Nanobody variants against an HMA domain

A tryptophan on a beta strand is the landmark of the site we are looking at. Around it lie a second tryptophan, some aliphatic side chains, an arginine and a glutamate. They belong to our target, an HMA domain-containing protein from Gemmatimonadota.

Here is the target sequence: MAEPKECGCHVRPLEPKAVPPDRATVTACLAVWGMGCPNCATRVRNALVGLQGVAATYVSLAPPIASVRYDPASVTESDLIAAVAGAAAGTSHEYWARILL

And here is the starting nanobody: QVQLQESGGGLVQAGGSLRLSCAASGSSYSFDAMGWYRQAPGKEREFVAGIKNDGSTNYADSVKGRFTISRDNDTVYLQMNSLKPEDTAVYYCAALLIVYDEGVRVYQYWGQGTQVTVSS

This is the structural model for those sequences.
Amino acid sequence: MAEPKECGCHVRPLEPKAVPPDRATVTACLAVWGMGCPNCATRVRNALVGLQGVAATYVSLAPPIASVRYDPASVTESDLIAAVAGAAAGTSHEYWARILL
Amino acid sequence: QVQLQESGGGLVQAGGSLRLSCAASGSSYSFDAMGWYRQAPGKEREFVAGIKNDGSTNYADSVKGRFTISRDNDTVYLQMNSLKPEDTAVYYCAALLIVYDEGVRVYQYWGQGTQVTVSS
């Protein structure tokens, strides 16, 4: 099995914003296309955790998924999909997400 | 076991054309997305073109108007016109598969790559 290559610019993980525990009541799971290395996963994680109302995010390369716990009054599923796509902004990458249910 | 096999790479003069193909085998399911990435020596792998199962396409800015992605079932193609030396790279096919079976399983597959060399 080929080892993943470094995907370019190093990305520092962002810290989660404080969200009251009783407000972040929904967890979404997303399939994520286009992540080829750990930097890609960190970009996607940072974009998701950067949304107002996201309490926790976990991103995996294999399987290529993201798990997001969030406040549904502040964040929509469309916001999650847009955040993943936007994580590629300013890079030579392209990410795409689909909500899994 | 899913395998992606690229073909169609080679040496071509600037201004020329090539058509890449990627045949997928070993899947009982249609892929949710297929596409192409490329990697030049000393550079990071970059997105070239993608096509989703709803038929929508997207392209890197550097190839818009010159490259066209298309799909026929489990085969994806990349028509590359007006090639430039900066298009020289190993081109990788990629595919995303989401299986709704007794649960949800998500897979990303990569081909081994095909060399495209554009001489000036």

All structures and outcomes here are computed predictions, untested by experiment. Residues are numbered sequentially along each chain, not by an antibody scheme. We compare each variant with the reference, the best design so far, and carry a change forward only if it improves predicted binding.

We begin in CDR1 with D32M, where the binder's Asp32 forms a salt bridge with target Arg98. The change is predicted to weaken binding sharply. No reliable pose emerges, so we can only infer that losing the charge pair is to blame.

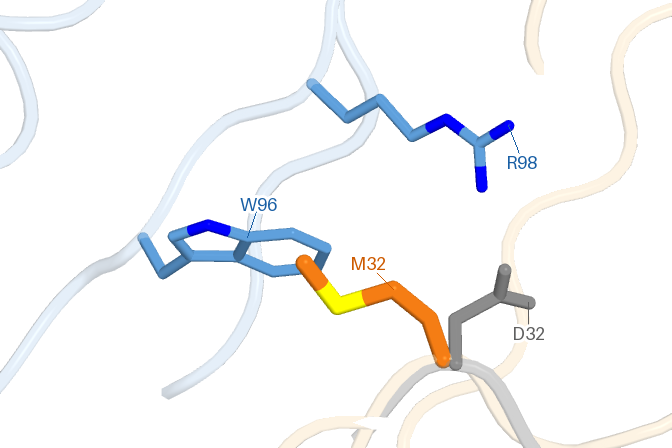
D32M is overlaid on the reference pose near target Trp96 and Arg98, with the old side chain gray, the new one orange and target residues blue. The close-ups each come from a single predicted structure, whose polar contacts are dashed; the text follows the consensus of the predictions, so the two can differ.

In CDR3, L96I alters a leucine that rests against target Trp33 and Trp96. Predicted binding is greatly reduced, and the binder's placement becomes uncertain. Isoleucine is just as large and greasy, but it branches nearer the backbone, which may suit these rings poorly.

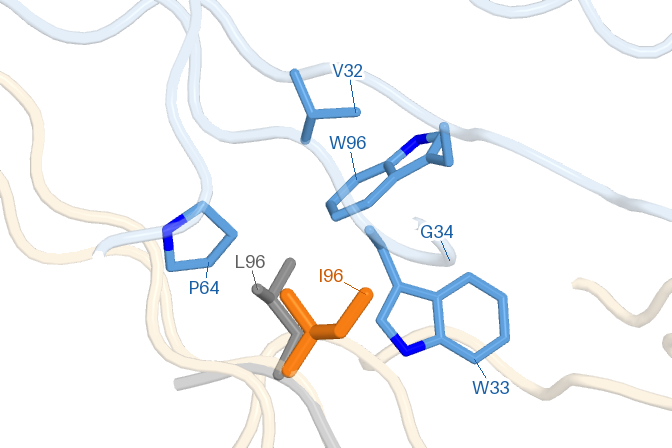
L96I is overlaid on the reference pose beside target Trp33 and Trp96.

L96A trims that same leucine to a methyl group. This is predicted to diminish binding severely, with no dependable pose. Alanine probably falls short of filling the space beside the tryptophans.

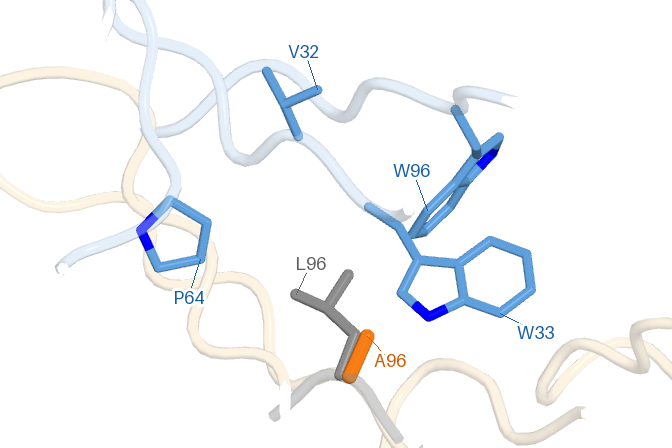
L96A appears on the reference pose with target Trp33, Pro64 and Trp96.

In CDR2, G50I adds a side chain where glycine only grazes target Trp33. It is predicted to strengthen binding, and this variant becomes the reference. Ile50 lies against Trp33, plausibly filling a gap. That tryptophan also gains a hydrogen bond from binder Tyr37 and a contact with binder Ala94, while binder Glu46 loses touch with target Ser92.

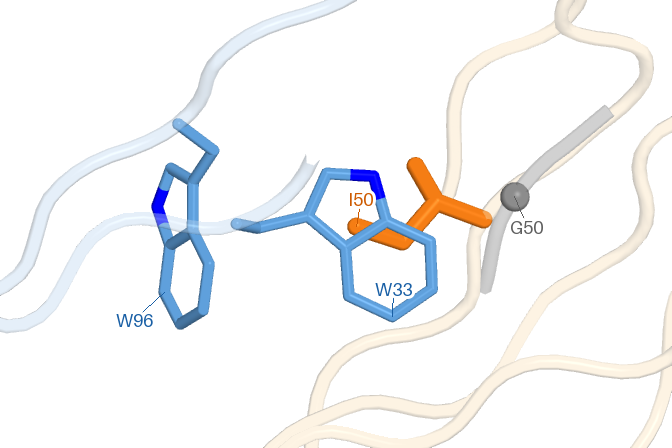
G50I is shown with target Trp33 and Trp96.

A94L enlarges the CDR3 alanine that now touches target Trp33. Predicted binding is reduced by a wide margin. There is no trustworthy pose to inspect, but leucine may simply have too little room.

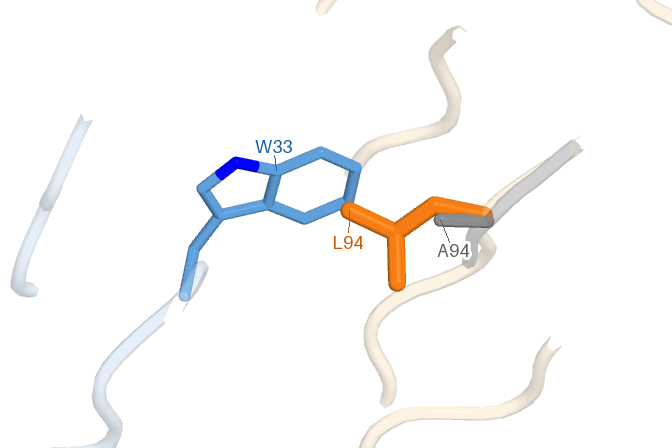
A94L is placed on the reference pose next to target Trp33.

With A33M, we lengthen a CDR1 alanine that meets both target tryptophans. The change is predicted to weaken binding greatly. Methionine keeps the contact with Trp33 but loses Trp96, suggesting that a small side chain nestles against the pair more easily.

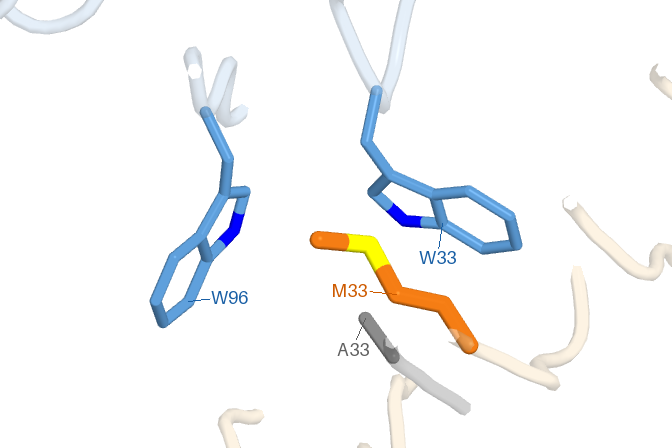
A33M is drawn beside target Trp33 and Trp96.

Q108N shortens a CDR3 glutamine that hydrogen-bonds to the backbone of target Gly34. Predicted binding is essentially unchanged, so we keep glutamine. Asparagine bonds to the backbone of target Met35 and touches Pro64. Binder Tyr37 trades its bond to target Trp33 for the backbones of Gly34 and Glu94, and the backbone of binder Arg45 bonds to target Ser92. These exchanges seem to even out.

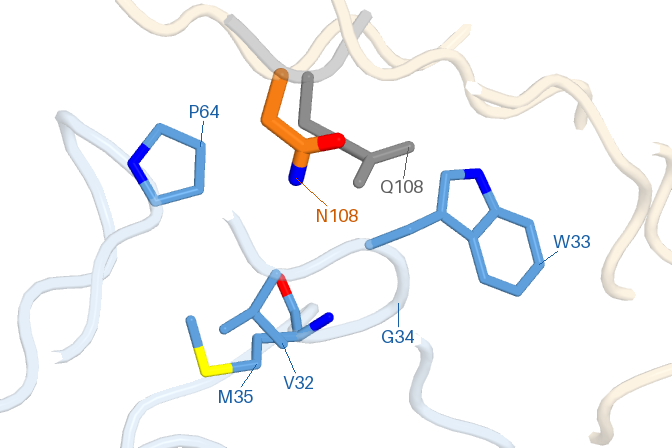
Q108N is shown among target Gly34, Met35 and Pro64.

I98R replaces a CDR3 isoleucine lying against target Ala31, Arg98 and Leu100. Here predicted binding is steeply reduced. The new arginine still reaches Leu100 but sits near the target's arginine, where repulsion is likely. Binder Tyr37 also loses its bond to target Trp33, and binder Tyr100 its contact with target Leu101.

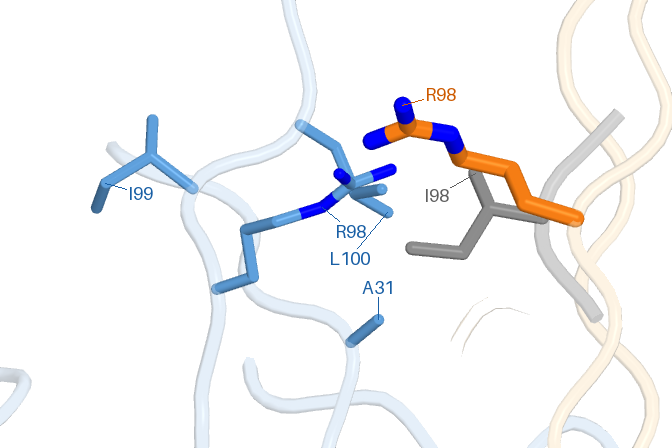
I98R is drawn with target Ala31, Arg98 and Leu100.

L96M puts a flexible, unbranched chain where the binder's leucine meets both tryptophans. It is predicted to diminish binding. Methionine touches target Trp33 but not Trp96, and a new contact between binder Gln108 and Trp33 apparently fails to compensate.

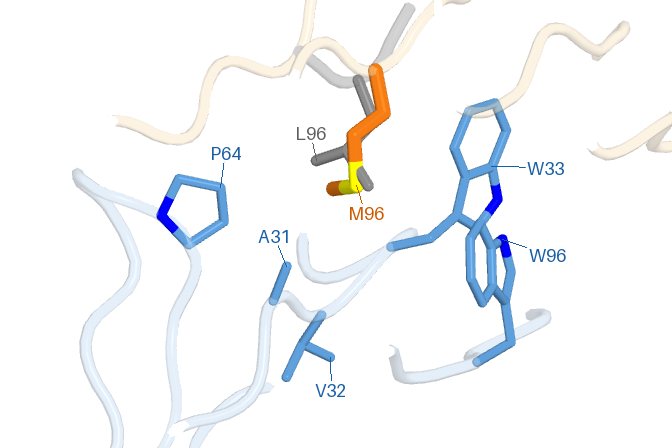
L96M appears beside target Trp33 and Trp96.

Further along CDR3, Y100P removes a tyrosine that leans on target Leu101. Predicted binding is reduced. Proline makes no lasting contact with the target, and its rigid ring may also constrain the loop.

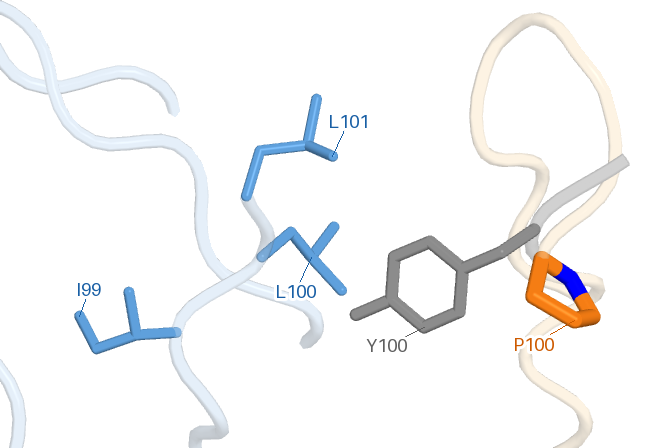
Y100P is shown near target Ile99, Leu100 and Leu101.

Q108K swaps the amide that bonds to the backbone of target Gly34 for a positive charge. This is predicted to weaken binding drastically, leaving the pose unresolved. Since asparagine is tolerated, a neutral amide probably suits this stretch of backbone better than a charge that must shed water.

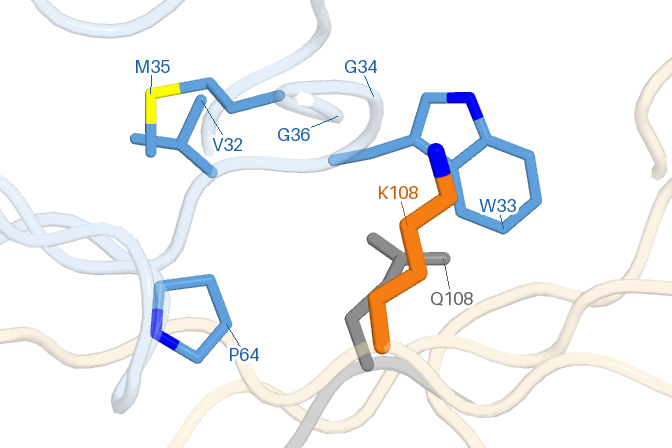
Q108K is overlaid on the reference pose near target Gly34, Met35 and Pro64.

L96K brings lysine to the leucine's place against target Trp33 and Trp96. Predicted binding is heavily reduced, and no convincing pose is found. Burying a charge is likely costly, though the uncharged replacements suggest that leucine's shape matters too.

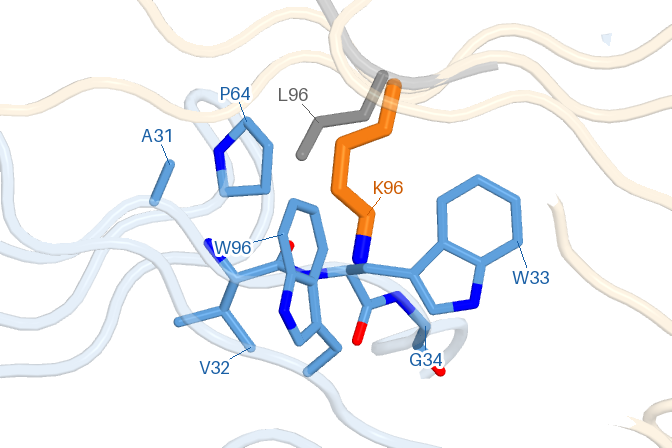
L96K is laid on the reference pose by target Trp33 and Trp96.

Back in CDR2, K52R changes a lysine that lies along target Trp96. The change is predicted to boost binding, and it joins G50I in the reference. Arginine keeps the tryptophan contact and adds a salt bridge to target Glu94, perhaps because its broad guanidinium group reaches further.

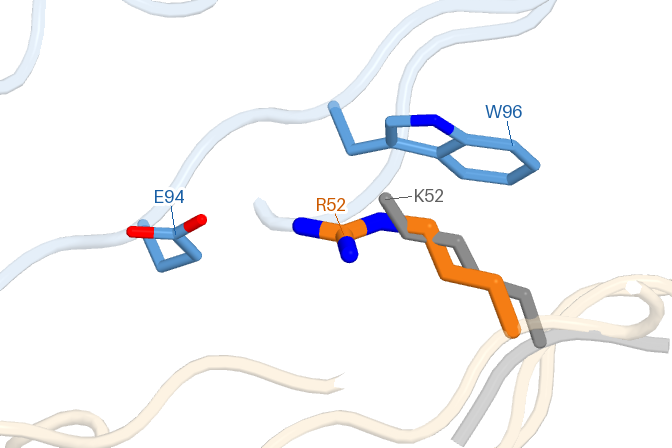
K52R is drawn with target Glu94 and Trp96.

V104G strips the side chain from a CDR3 valine touching target Leu100. It is predicted to diminish binding sharply. The nanobody adopts a different pose, in which Gly104 merely brushes target Trp33, Trp96 and Arg98. Valine may both anchor the loop and limit its flexibility.

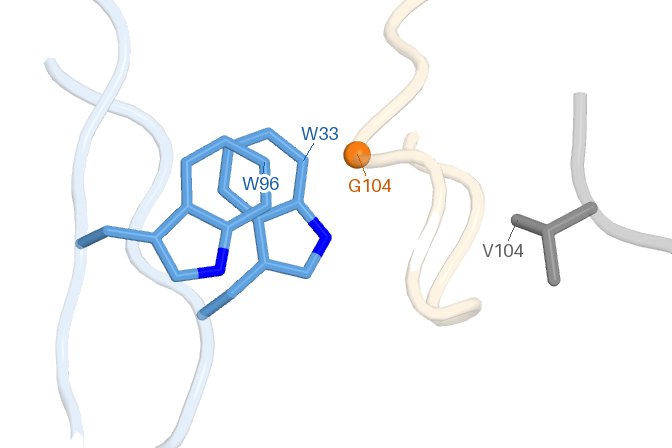
V104G is shown near target Trp33 and Trp96, with the reference binder laid onto the variant's pose.

I50V takes one carbon from the binder isoleucine resting on target Trp33. Predicted binding is reduced. Valine still touches the ring, and binder Gln108 gains contact with target Pro64, so the contacts offer no clear explanation. Taken with glycine, the result suggests that isoleucine fills the space more completely.

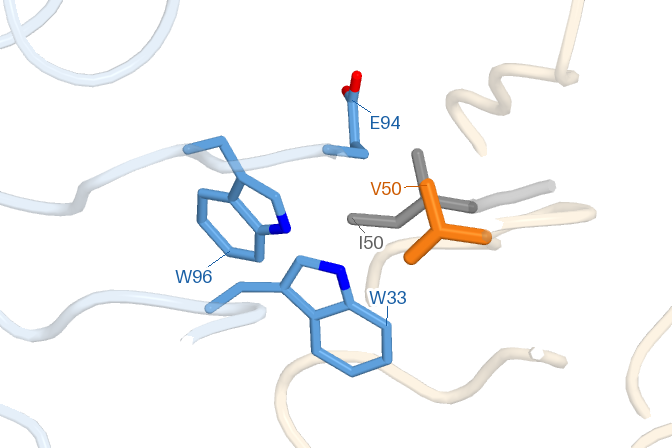
I50V appears with target Trp33, Glu94 and Trp96.

Y100L offers an aliphatic side chain in place of the tyrosine against target Leu101. This is predicted to weaken binding. The leucine loses that contact and only skims target Arg98. As with proline, tyrosine's reach may be what is missing.

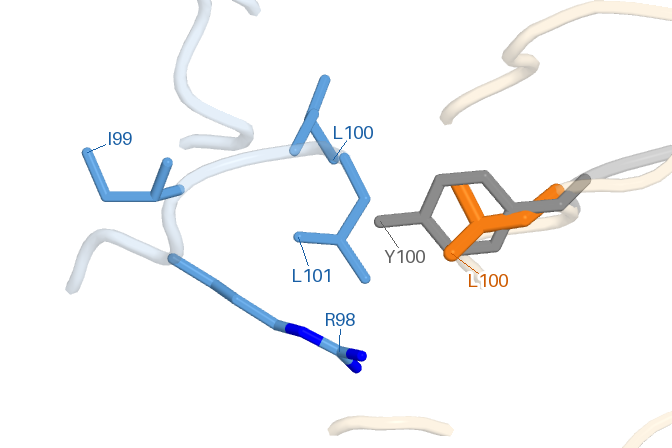
Y100L is drawn near target Arg98 and Leu101.

I98L moves the branch point of the side chain touching target Ala31, Arg98 and Leu100. Predicted binding is greatly reduced. Leucine touches the same residues, so the contacts do not explain the loss, though a finer difference in fit might.

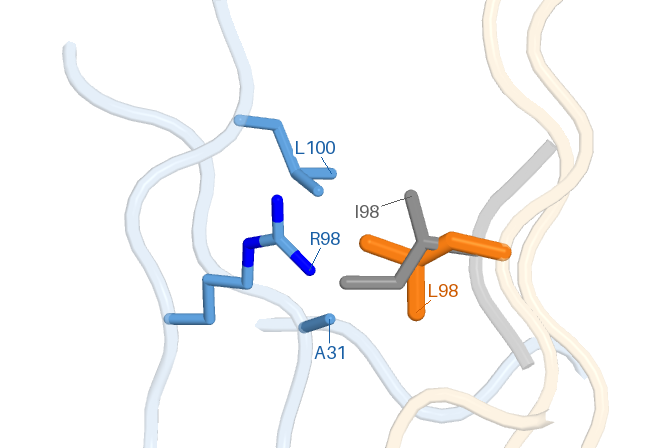
I98L is shown against target Ala31, Arg98 and Leu100.

G35A adds a methyl group to a CDR1 glycine that hardly reaches target Trp33. It is predicted to diminish binding severely. Alanine now meets the ring, as does binder Gln108, but binder Tyr37 loses both its packing and its hydrogen bond there, and binder Ala94 loses contact too. The methyl seems to crowd the tryptophan out of its seat.

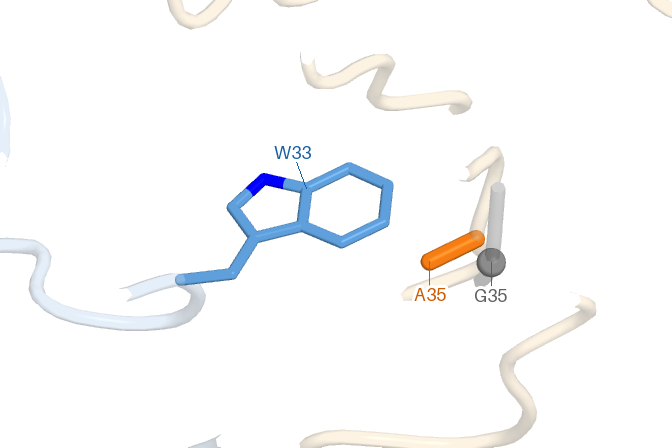
G35A is drawn next to target Trp33.

N53D places a negative charge in CDR2, where asparagine makes only glancing contact with target Arg98. The change is predicted to strengthen binding, and we keep it. Asp53 forms a salt bridge with that arginine, as binder Asp32 does, so the gain probably comes from adding a complementary charge with little change in shape.

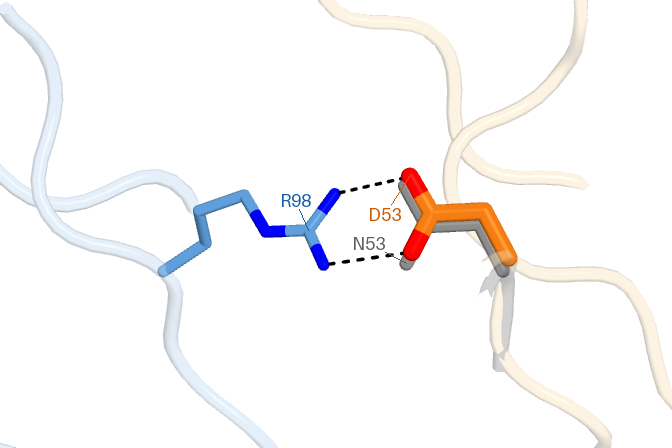
N53D is shown with target Arg98.

The best design overall combines G50I, K52R and N53D, and its predicted binding is much improved over the start. Its interface is modelled with confidence, although the salt bridge from binder Arg52 to target Glu94 no longer appears.

Here is its sequence: QVQLQESGGGLVQAGGSLRLSCAASGSSYSFDAMGWYRQAPGKEREFVAIIRDDGSTNYADSVKGRFTISRDNDTVYLQMNSLKPEDTAVYYCAALLIVYDEGVRVYQYWGQGTQVTVSS

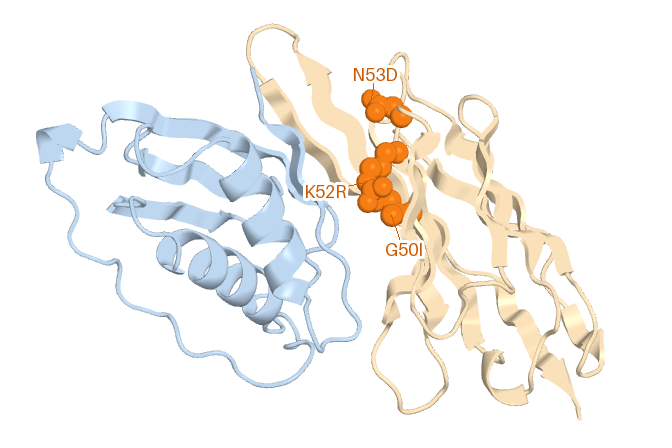
The whole final complex has the target in pale blue, the binder in pale orange and the side chains that differ from the start as orange spheres.

So what does this target want from a binder? The predictions favor a closely fitted hydrophobic seat for its Trp33 and Trp96. On the binder, that means leucine at 96, isoleucine at 50 and Tyr37 alongside, with Ala33, Gly35 and Ala94 staying small. Binder Ile98, Val104 and Val106 cover the neighboring patch around target Leu100, while binder Tyr100 reaches target Leu101.

Around that core, the predictions favor aspartates at binder positions 32 and 53 facing target Arg98, arginine at 52 against target Trp96, and a neutral amide at 108 for the target's backbone. They argue against positive charge at binder positions 96, 98 and 108, extra bulk at the small positions, and trimming the side chains that pack. Even exchanging leucine and isoleucine, at binder position 96 or 98, carries a large predicted cost.